Designing a nanobody against a phage tail terminator

The target is the tail terminator from an unclassified Caudoviricetes phage, possibly just one domain of it: MIEGFFRERLEVAFPQLKWSENNYVEQDHTGTIYKEAGGTPDIYETGLQFPYYMVFIRSSDFDLAQRAAEGSVEIFHRMKEEEYTNYNGDTYEIIFIEATADATRIGRDESLMEWSSNFKVTLRRKNT

The starting nanobody, numbered sequentially along its chain like the target, is: QVQLVESGGGLVQAGGSLRLACIASGRTDSILIMAWFRQAPGKEREFVAAIDWSGDTMYYGESVKGRFTISRDNAKNTVYLQMNRLKPEDTAVYFCAAKTGRFLFDLFRGDADFWGQGTQVTVSS

Predicted structure:
Amino acid sequence: MIEGFFRERLEVAFPQLKWSENNYVEQDHTGTIYKEAGGTPDIYETGLQFPYYMVFIRSSDFDLAQRAAEGSVEIFHRMKEEEYTNYNGDTYEIIFIEATADATRIGRDESLMEWSSNFKVTLRRKNT
Amino acid sequence: QVQLVESGGGLVQAGGSLRLACIASGRTDSILIMAWFRQAPGKEREFVAAIDWSGDTMYYGESVKGRFTISRDNAKNTVYLQMNRLKPEDTAVYFCAAKTGRFLFDLFRGDADFWGQGTQVTVSS
Repeated sequence: MIEGFFRERLEVAFPQLKWSENNYVEQDHTGTIYKEAGGTPDIYETGLQFPYYMVFIRSSDFDLAQRAAEGSVEIFHRMKEEEYTNYNGDTYEIIFIEATADATRIGRDESLMEWSSNFKVTLRRKNT
Repeated sequence: QVQLVESGGGLVQAGGSLRLACIASGRTDSILIMAWFRQAPGKEREFVAAIDWSGDTMYYGESVKGRFTISRDNAKNTVYLQMNRLKPEDTAVYFCAAKTGRFLFDLFRGDADFWGQGTQVTVSS
């Protein structure tokens, strides 16, 4: 859907991280965009959808992990009126993006810090 | 209350293909995500792939992306794992798993609510 919209901007903002989409990556210095499961279908036949996305970061550079998660909130929270065409050629009108919470530390092991930022998106597909 | 049964394992030569199936039964209406894990001898269980049970979002482990494809047939309560270009390092017991919660992070750690008994896949060189 619009995972690439997030990834493309985060690659520019945080090039120290290797970015992927919906791919579980265990390596150090990575960020991943996940589209969350269990979204609701369009109930009004307007083409409006309300998908949820997570930006997940794993890094042994603890400051980088926190900065990337907090920075993604700063970049995307309250973003309005964007257009995105994915690599399949599907075009979306992104009406509004909102962070659903502050950036959150999910956990760590001895060497890796894990952070997330979570977003609700209001969008419309512009032709199927 | 949910039972998962895997099938389709076996012996295959490197470069070959197998298709695993997992049939869910019981109270399946609560399932949000179906997944495959694998465990090789002497190693920890590894996430392979997952699929949103009611949507079309698929998730892959790094080692299998591009080679394995997860799919579903909800009319049959079945999830499939198409495994192509198999390598000896893909040799493992493959487990089907199901999760009722939305939090993907728990799933990637191997925290699923229901598990199958596993099916052996052996890839010979």

All structures and binding effects here are computed estimates, and only experiments could confirm them.

The first mutant, F103I+F108S in CDR3, was expected to be a much weaker binder. Binder F108 had packed against target Y24 and Y34, while F103 grazed target M54 and I106. The mutant could not be placed reliably on the target. Losing aromatic surface probably mattered, but the two swaps could not be separated.

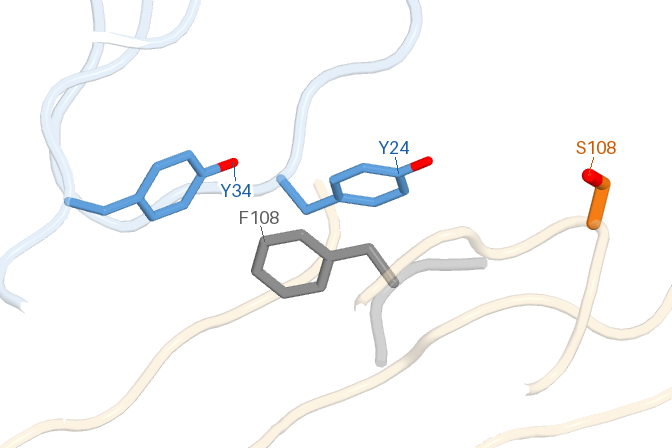
F108S near target Y24 and Y34, laid onto the earlier pose, with the old side chain gray, the new one orange and target residues blue. Here and below, any dashes link polar atoms that lie close in one sampled model; a bond that most other predictions lack is treated as absent in the text.

With Y59G+L104N, predicted binding was greatly reduced. In CDR2, Y59 had rested on target N22 and Y34 and hydrogen-bonded to the backbone of target K35; in CDR3, L104 also touched target Y34. Glycine has no side chain and asparagine is polar, so both swaps may have uncovered that tyrosine. No trustworthy pose emerged.

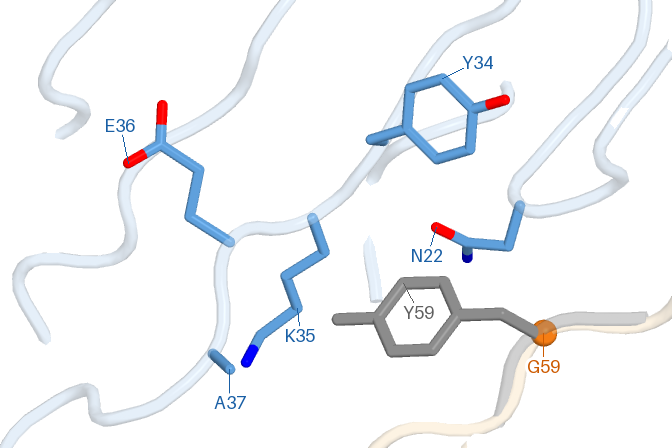
Y59G laid onto the earlier pose, near target N22, Y34 and K35.

D52R+F108N was predicted to destabilize the complex severely, and its binding geometry was again uncertain. D52 in CDR2 had lain against target A37, and arginine would bring a positive charge near target K35. Asparagine at 108 also removed the ring that met target Y24 and Y34. Either swap could have been responsible.

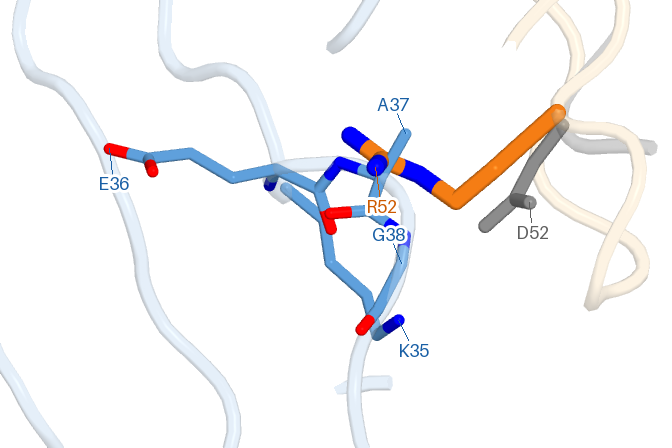
D52R laid onto the earlier pose, beside target K35, E36, A37 and G38.

The CDR1 swap I33Y improved predicted binding. Isoleucine had only packed on target A37, whereas tyrosine kept that contact and added a hydrogen bond to its backbone. Elsewhere, binder E62 reached target V25, binder R102 reached target A37, and binder L104 made a backbone hydrogen bond to target E36. A ring with a polar tip seemed to suit this loop, and the mutant became the best design so far.

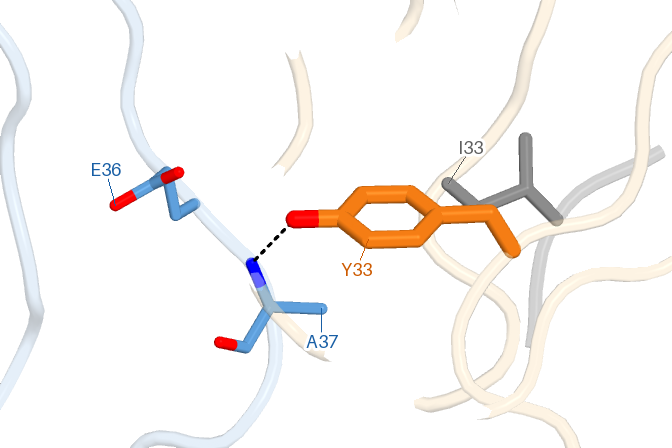
I33Y beside target E36 and A37.

L32S+R102G was predicted to be harmful. Position 32 in CDR1 made only glancing contact before and after. R102 in CDR3 had packed on target A37 and Y52, and glycine made no lasting contact. The bond from binder L104 to target E36 and the packing of binder F105 on target E114 also disappeared. Glycine may have loosened CDR3, though its effect was not isolated.

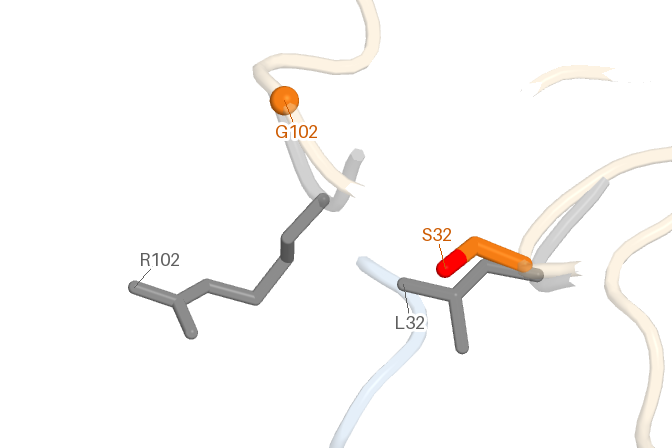
R102G and L32S, with the old binder laid onto the new pose and no target residue close enough to draw.

D52E+F105I was predicted to stabilize the complex. Glutamate, one methylene longer than aspartate, formed a salt bridge with target K35 while still touching target A37. In CDR3, F105 had contacted target Y24, F56, I106 and E114; isoleucine settled on target M54, F56 and I106, a wholly nonpolar set. Both changes made chemical sense, although their shares were unknown. The pair joined I33Y in the best design so far.

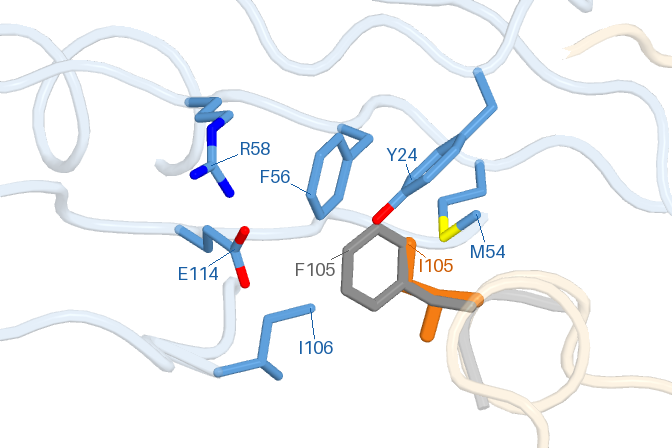
F105I among target Y24, M54, F56, R58, I106 and E114.

Predicted binding was sharply reduced by Y59R+L104A. Arginine kept the contact with target N22 and the bond to the target K35 backbone, and alanine kept the backbone bond to target E36. Neither packed on target Y34, however, and binder R109 now lay near the like-charged target R58. The surviving hydrogen bonds apparently could not make up for the lost packing.

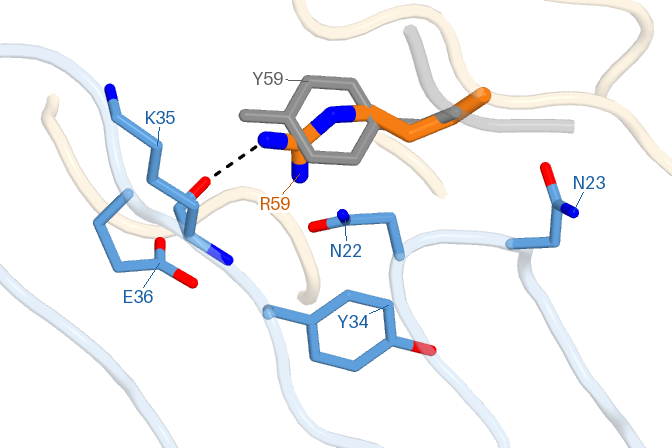
Y59R near target N22, Y34 and K35.

Y33T+I105L was expected to be a weaker binder. Threonine scarcely reached target A37 and lost the hydrogen bond to its backbone. Leucine, branched differently from isoleucine, held target M54 and F56 but released target I106. Binder T57, E62 and R102 also lost contacts, and binder R109 approached target R58. A poorer fit at either swapped position could explain the result.

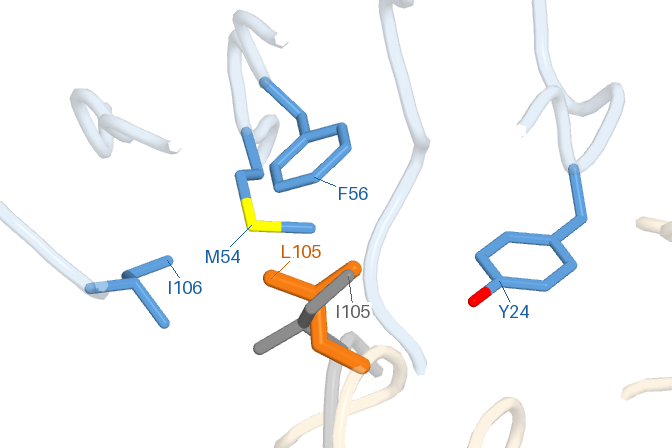
I105L with target Y24, M54, F56 and I106.

The CDR3 pair R102V+L107F was predicted to be helpful. The contacts did not readily explain this: valine only brushed target E36 and A37, where arginine had packed, and position 107 had no stable target contact before or after. Binder I105 gained target Y34, and binder R109 hydrogen-bonded to target Y24 while nearing target R58. Meanwhile, binder L104 lost target E36 and binder T57 lost target N22. Both swaps were carried into the best design so far.

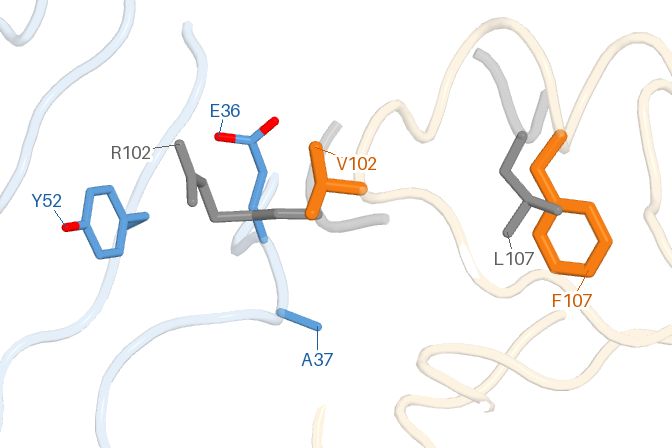
R102V and L107F, with target E36, A37 and Y52.

Reverting one of them with V102R left predicted binding essentially unchanged. Arginine packed on target E36, A37 and Y52 and formed a salt bridge with that glutamate, yet brought no net benefit, perhaps because fixing and desolvating a flexible charged chain is costly. This suggested that L107F had supplied the preceding gain, possibly by shaping CDR3. Valine stayed.

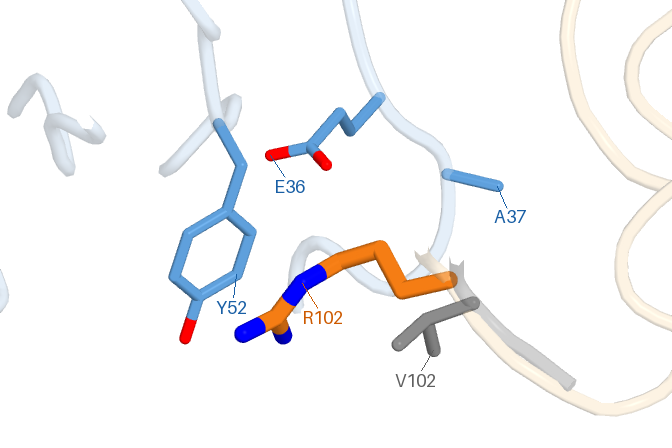
V102R beside target E36, A37 and Y52.

L32Y+V102R was predicted to be harmless but no help. Tyrosine packed on target A37 and G38, where leucine had hardly touched, and arginine regained its packing and bonded to the target A37 backbone. Extra contacts at this edge seemed to count for little, and neither swap was kept.

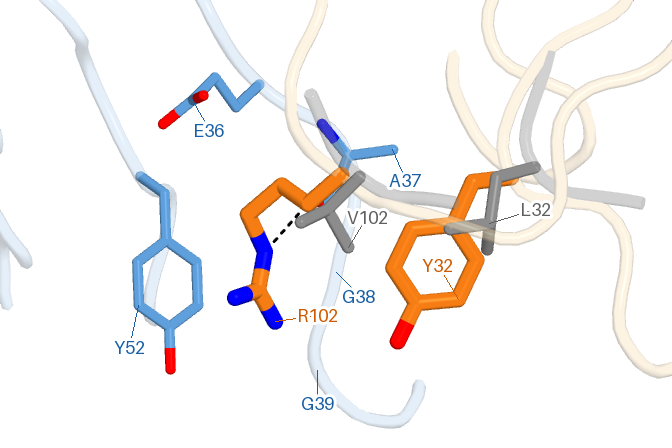
V102R and L32Y near target E36, A37, G38, G39 and Y52.

Y59R on its own was predicted to be very harmful. No dependable pose remained in which to look for the tyrosine's contacts with target N22, Y34 and K35. Position 59 alone was thus enough for a large loss, probably because a flexible cation cannot replace a flat ring against target Y34.

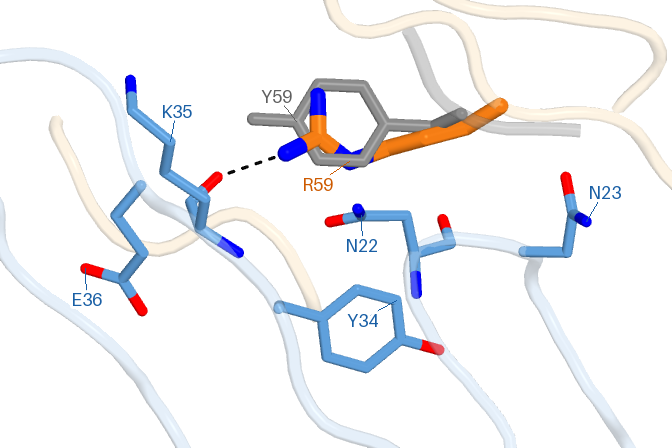
Y59R with target N22, N23, Y34, K35 and E36.

T57I in CDR2 reduced predicted binding. Threonine had packed on target K35, and isoleucine kept this contact and added target N22, so the contacts did not account for the loss. A greasy side chain may have been less suitable than a small hydroxyl-bearing one in these polar surroundings.

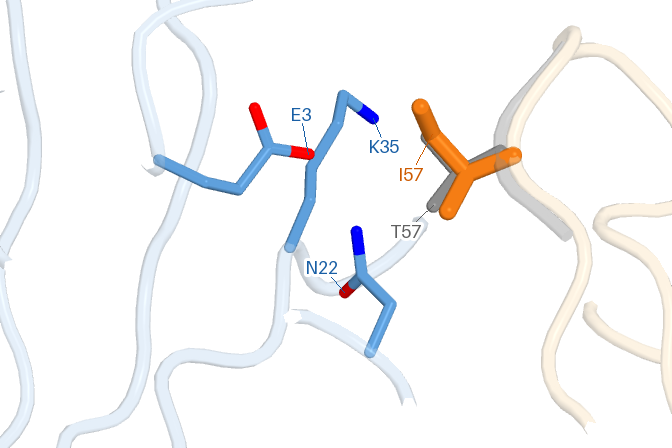
T57I near target E3, N22 and K35.

For D106G in CDR3, predicted binding was about the same. Neither aspartate nor glycine made steady contact with the target, so this side chain appeared dispensable. The best design so far retained aspartate.

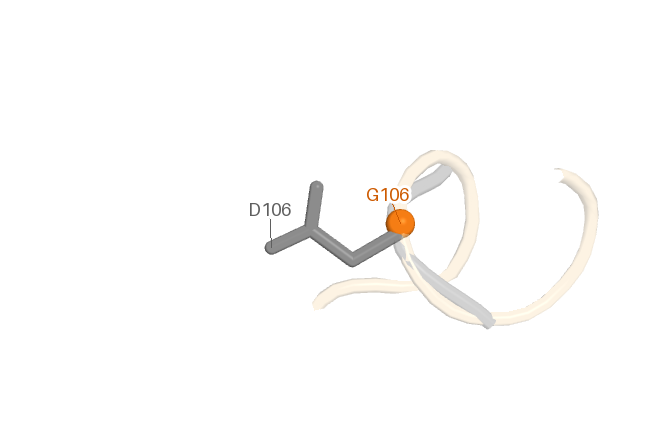
D106G, with no target residue near enough to be drawn.

E52Y was expected to make a far weaker binder. Tyrosine still touched target A37 but could not form the salt bridge to target K35, and binder T57 lost its contact with that lysine too. The position seemed to need negative charge with enough reach, though the ring's bulk may also have hurt.

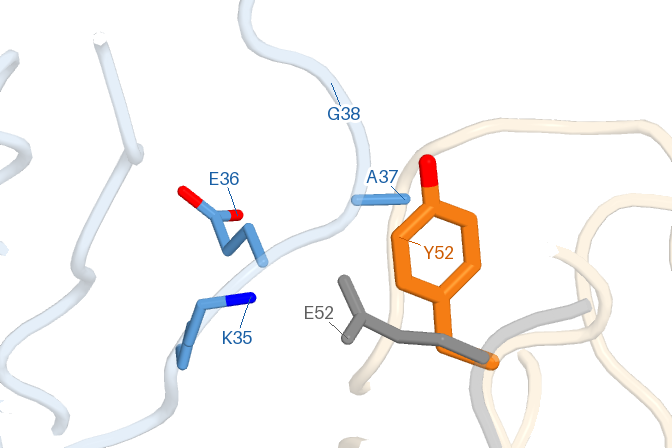
E52Y beside target K35, E36, A37 and G38.

Y33F was predicted to destabilize the complex strongly. Phenylalanine still packed on target A37, but the hydrogen bond to its backbone was gone, as was the contact between binder E52 and that alanine. Since the swap removed only a hydroxyl, that group likely explained much of tyrosine's advantage over the isoleucine, threonine and phenylalanine also seen here.

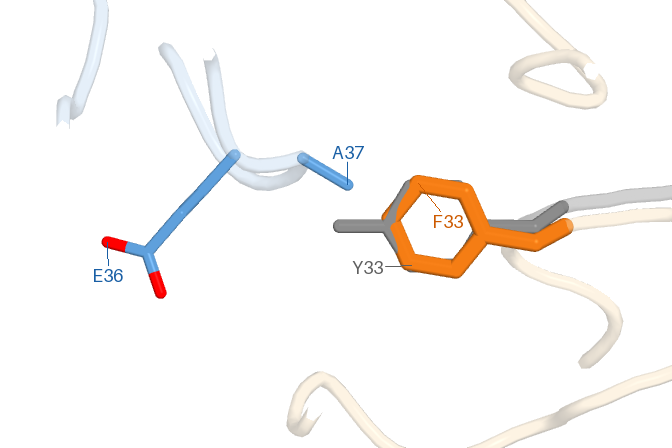
Y33F next to target E36 and A37.

The CDR2 mutant T57H+Y59Q had greatly reduced predicted binding and no credible pose. Histidine added bulk where threonine had met target K35, and glutamine removed the ring that covered target N22 and Y34. The loss matched the other replacements of binder Y59, but histidine may have contributed.

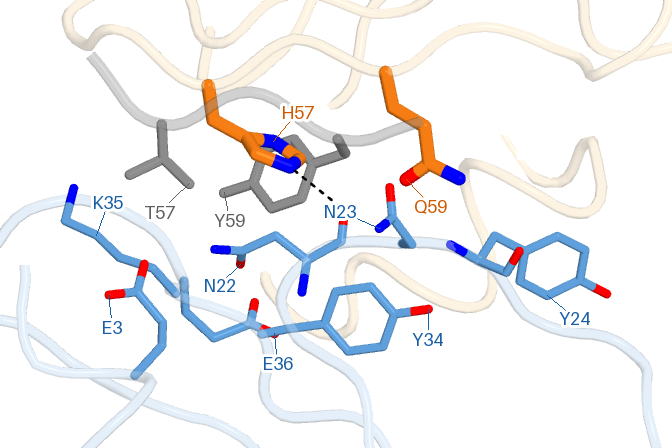
Y59Q and T57H near target N22, Y34 and K35.

K99G+V102R in CDR3 was predicted to be neutral. Position 99 had no persistent target contact as lysine or glycine. Arginine packed on target E36, and binder L32 on target A37, once more without apparent benefit, so the swaps were not adopted.

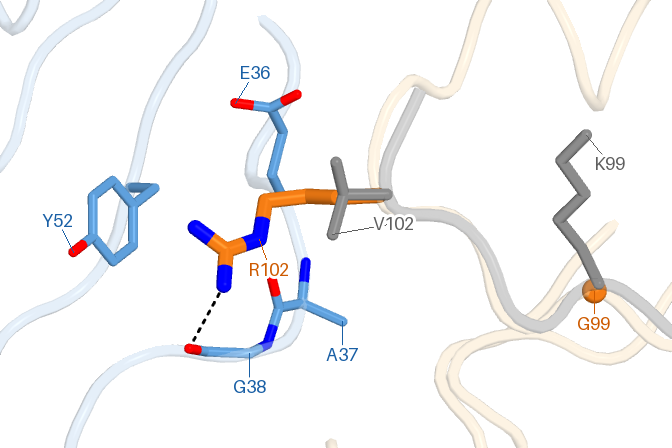
V102R and K99G, with target E36, A37, G38 and Y52.

The best design overall carried I33Y+D52E+R102V+F105I+L107F. It had a confidently modelled interface and was expected to be a much stronger binder than the starting nanobody.

Its sequence was: QVQLVESGGGLVQAGGSLRLACIASGRTDSILYMAWFRQAPGKEREFVAAIEWSGDTMYYGESVKGRFTISRDNAKNTVYLQMNRLKPEDTAVYFCAAKTGVFLIDFFRGDADFWGQGTQVTVSS

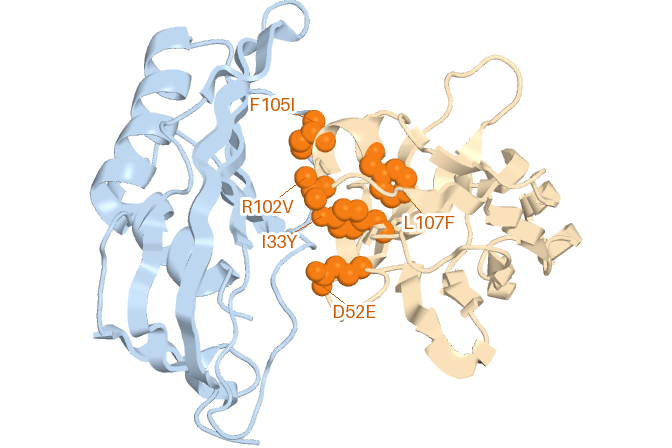
The final complex, with the target pale blue, the binder pale orange and side chains that differ from the start as orange spheres.

The predictions favored a binder that gripped the target stretch from Y34 to A37 with three specific side chains: tyrosine at 33 to bond to the A37 backbone, glutamate at 52 to pair with K35, and tyrosine at 59 to cover Y34. Beside these, the best design used nonpolar CDR3 residues: F103 and I105 on the target patch of M54, F56 and I106, and L104 and F108 around target Y34 and Y24. These were only changed in paired swaps, so their individual importance was less certain. Threonine was preferred to isoleucine at binder 57, and phenylalanine at 107 appeared to help indirectly.

The model also placed framework residues F47, Y60, E62 and K65 against the target loop from N22 to V25, and paired binder R109 with target E114, but none of these was varied. Binder positions 99 and 106 tolerated glycine, and extra contacts from 32 and 102 brought no clear gain. The predictions argued against removing the hydroxyl at 33, giving up the acid at 52, replacing the tyrosine at 59, or putting small or polar residues where the binder covered the target's aromatic rings.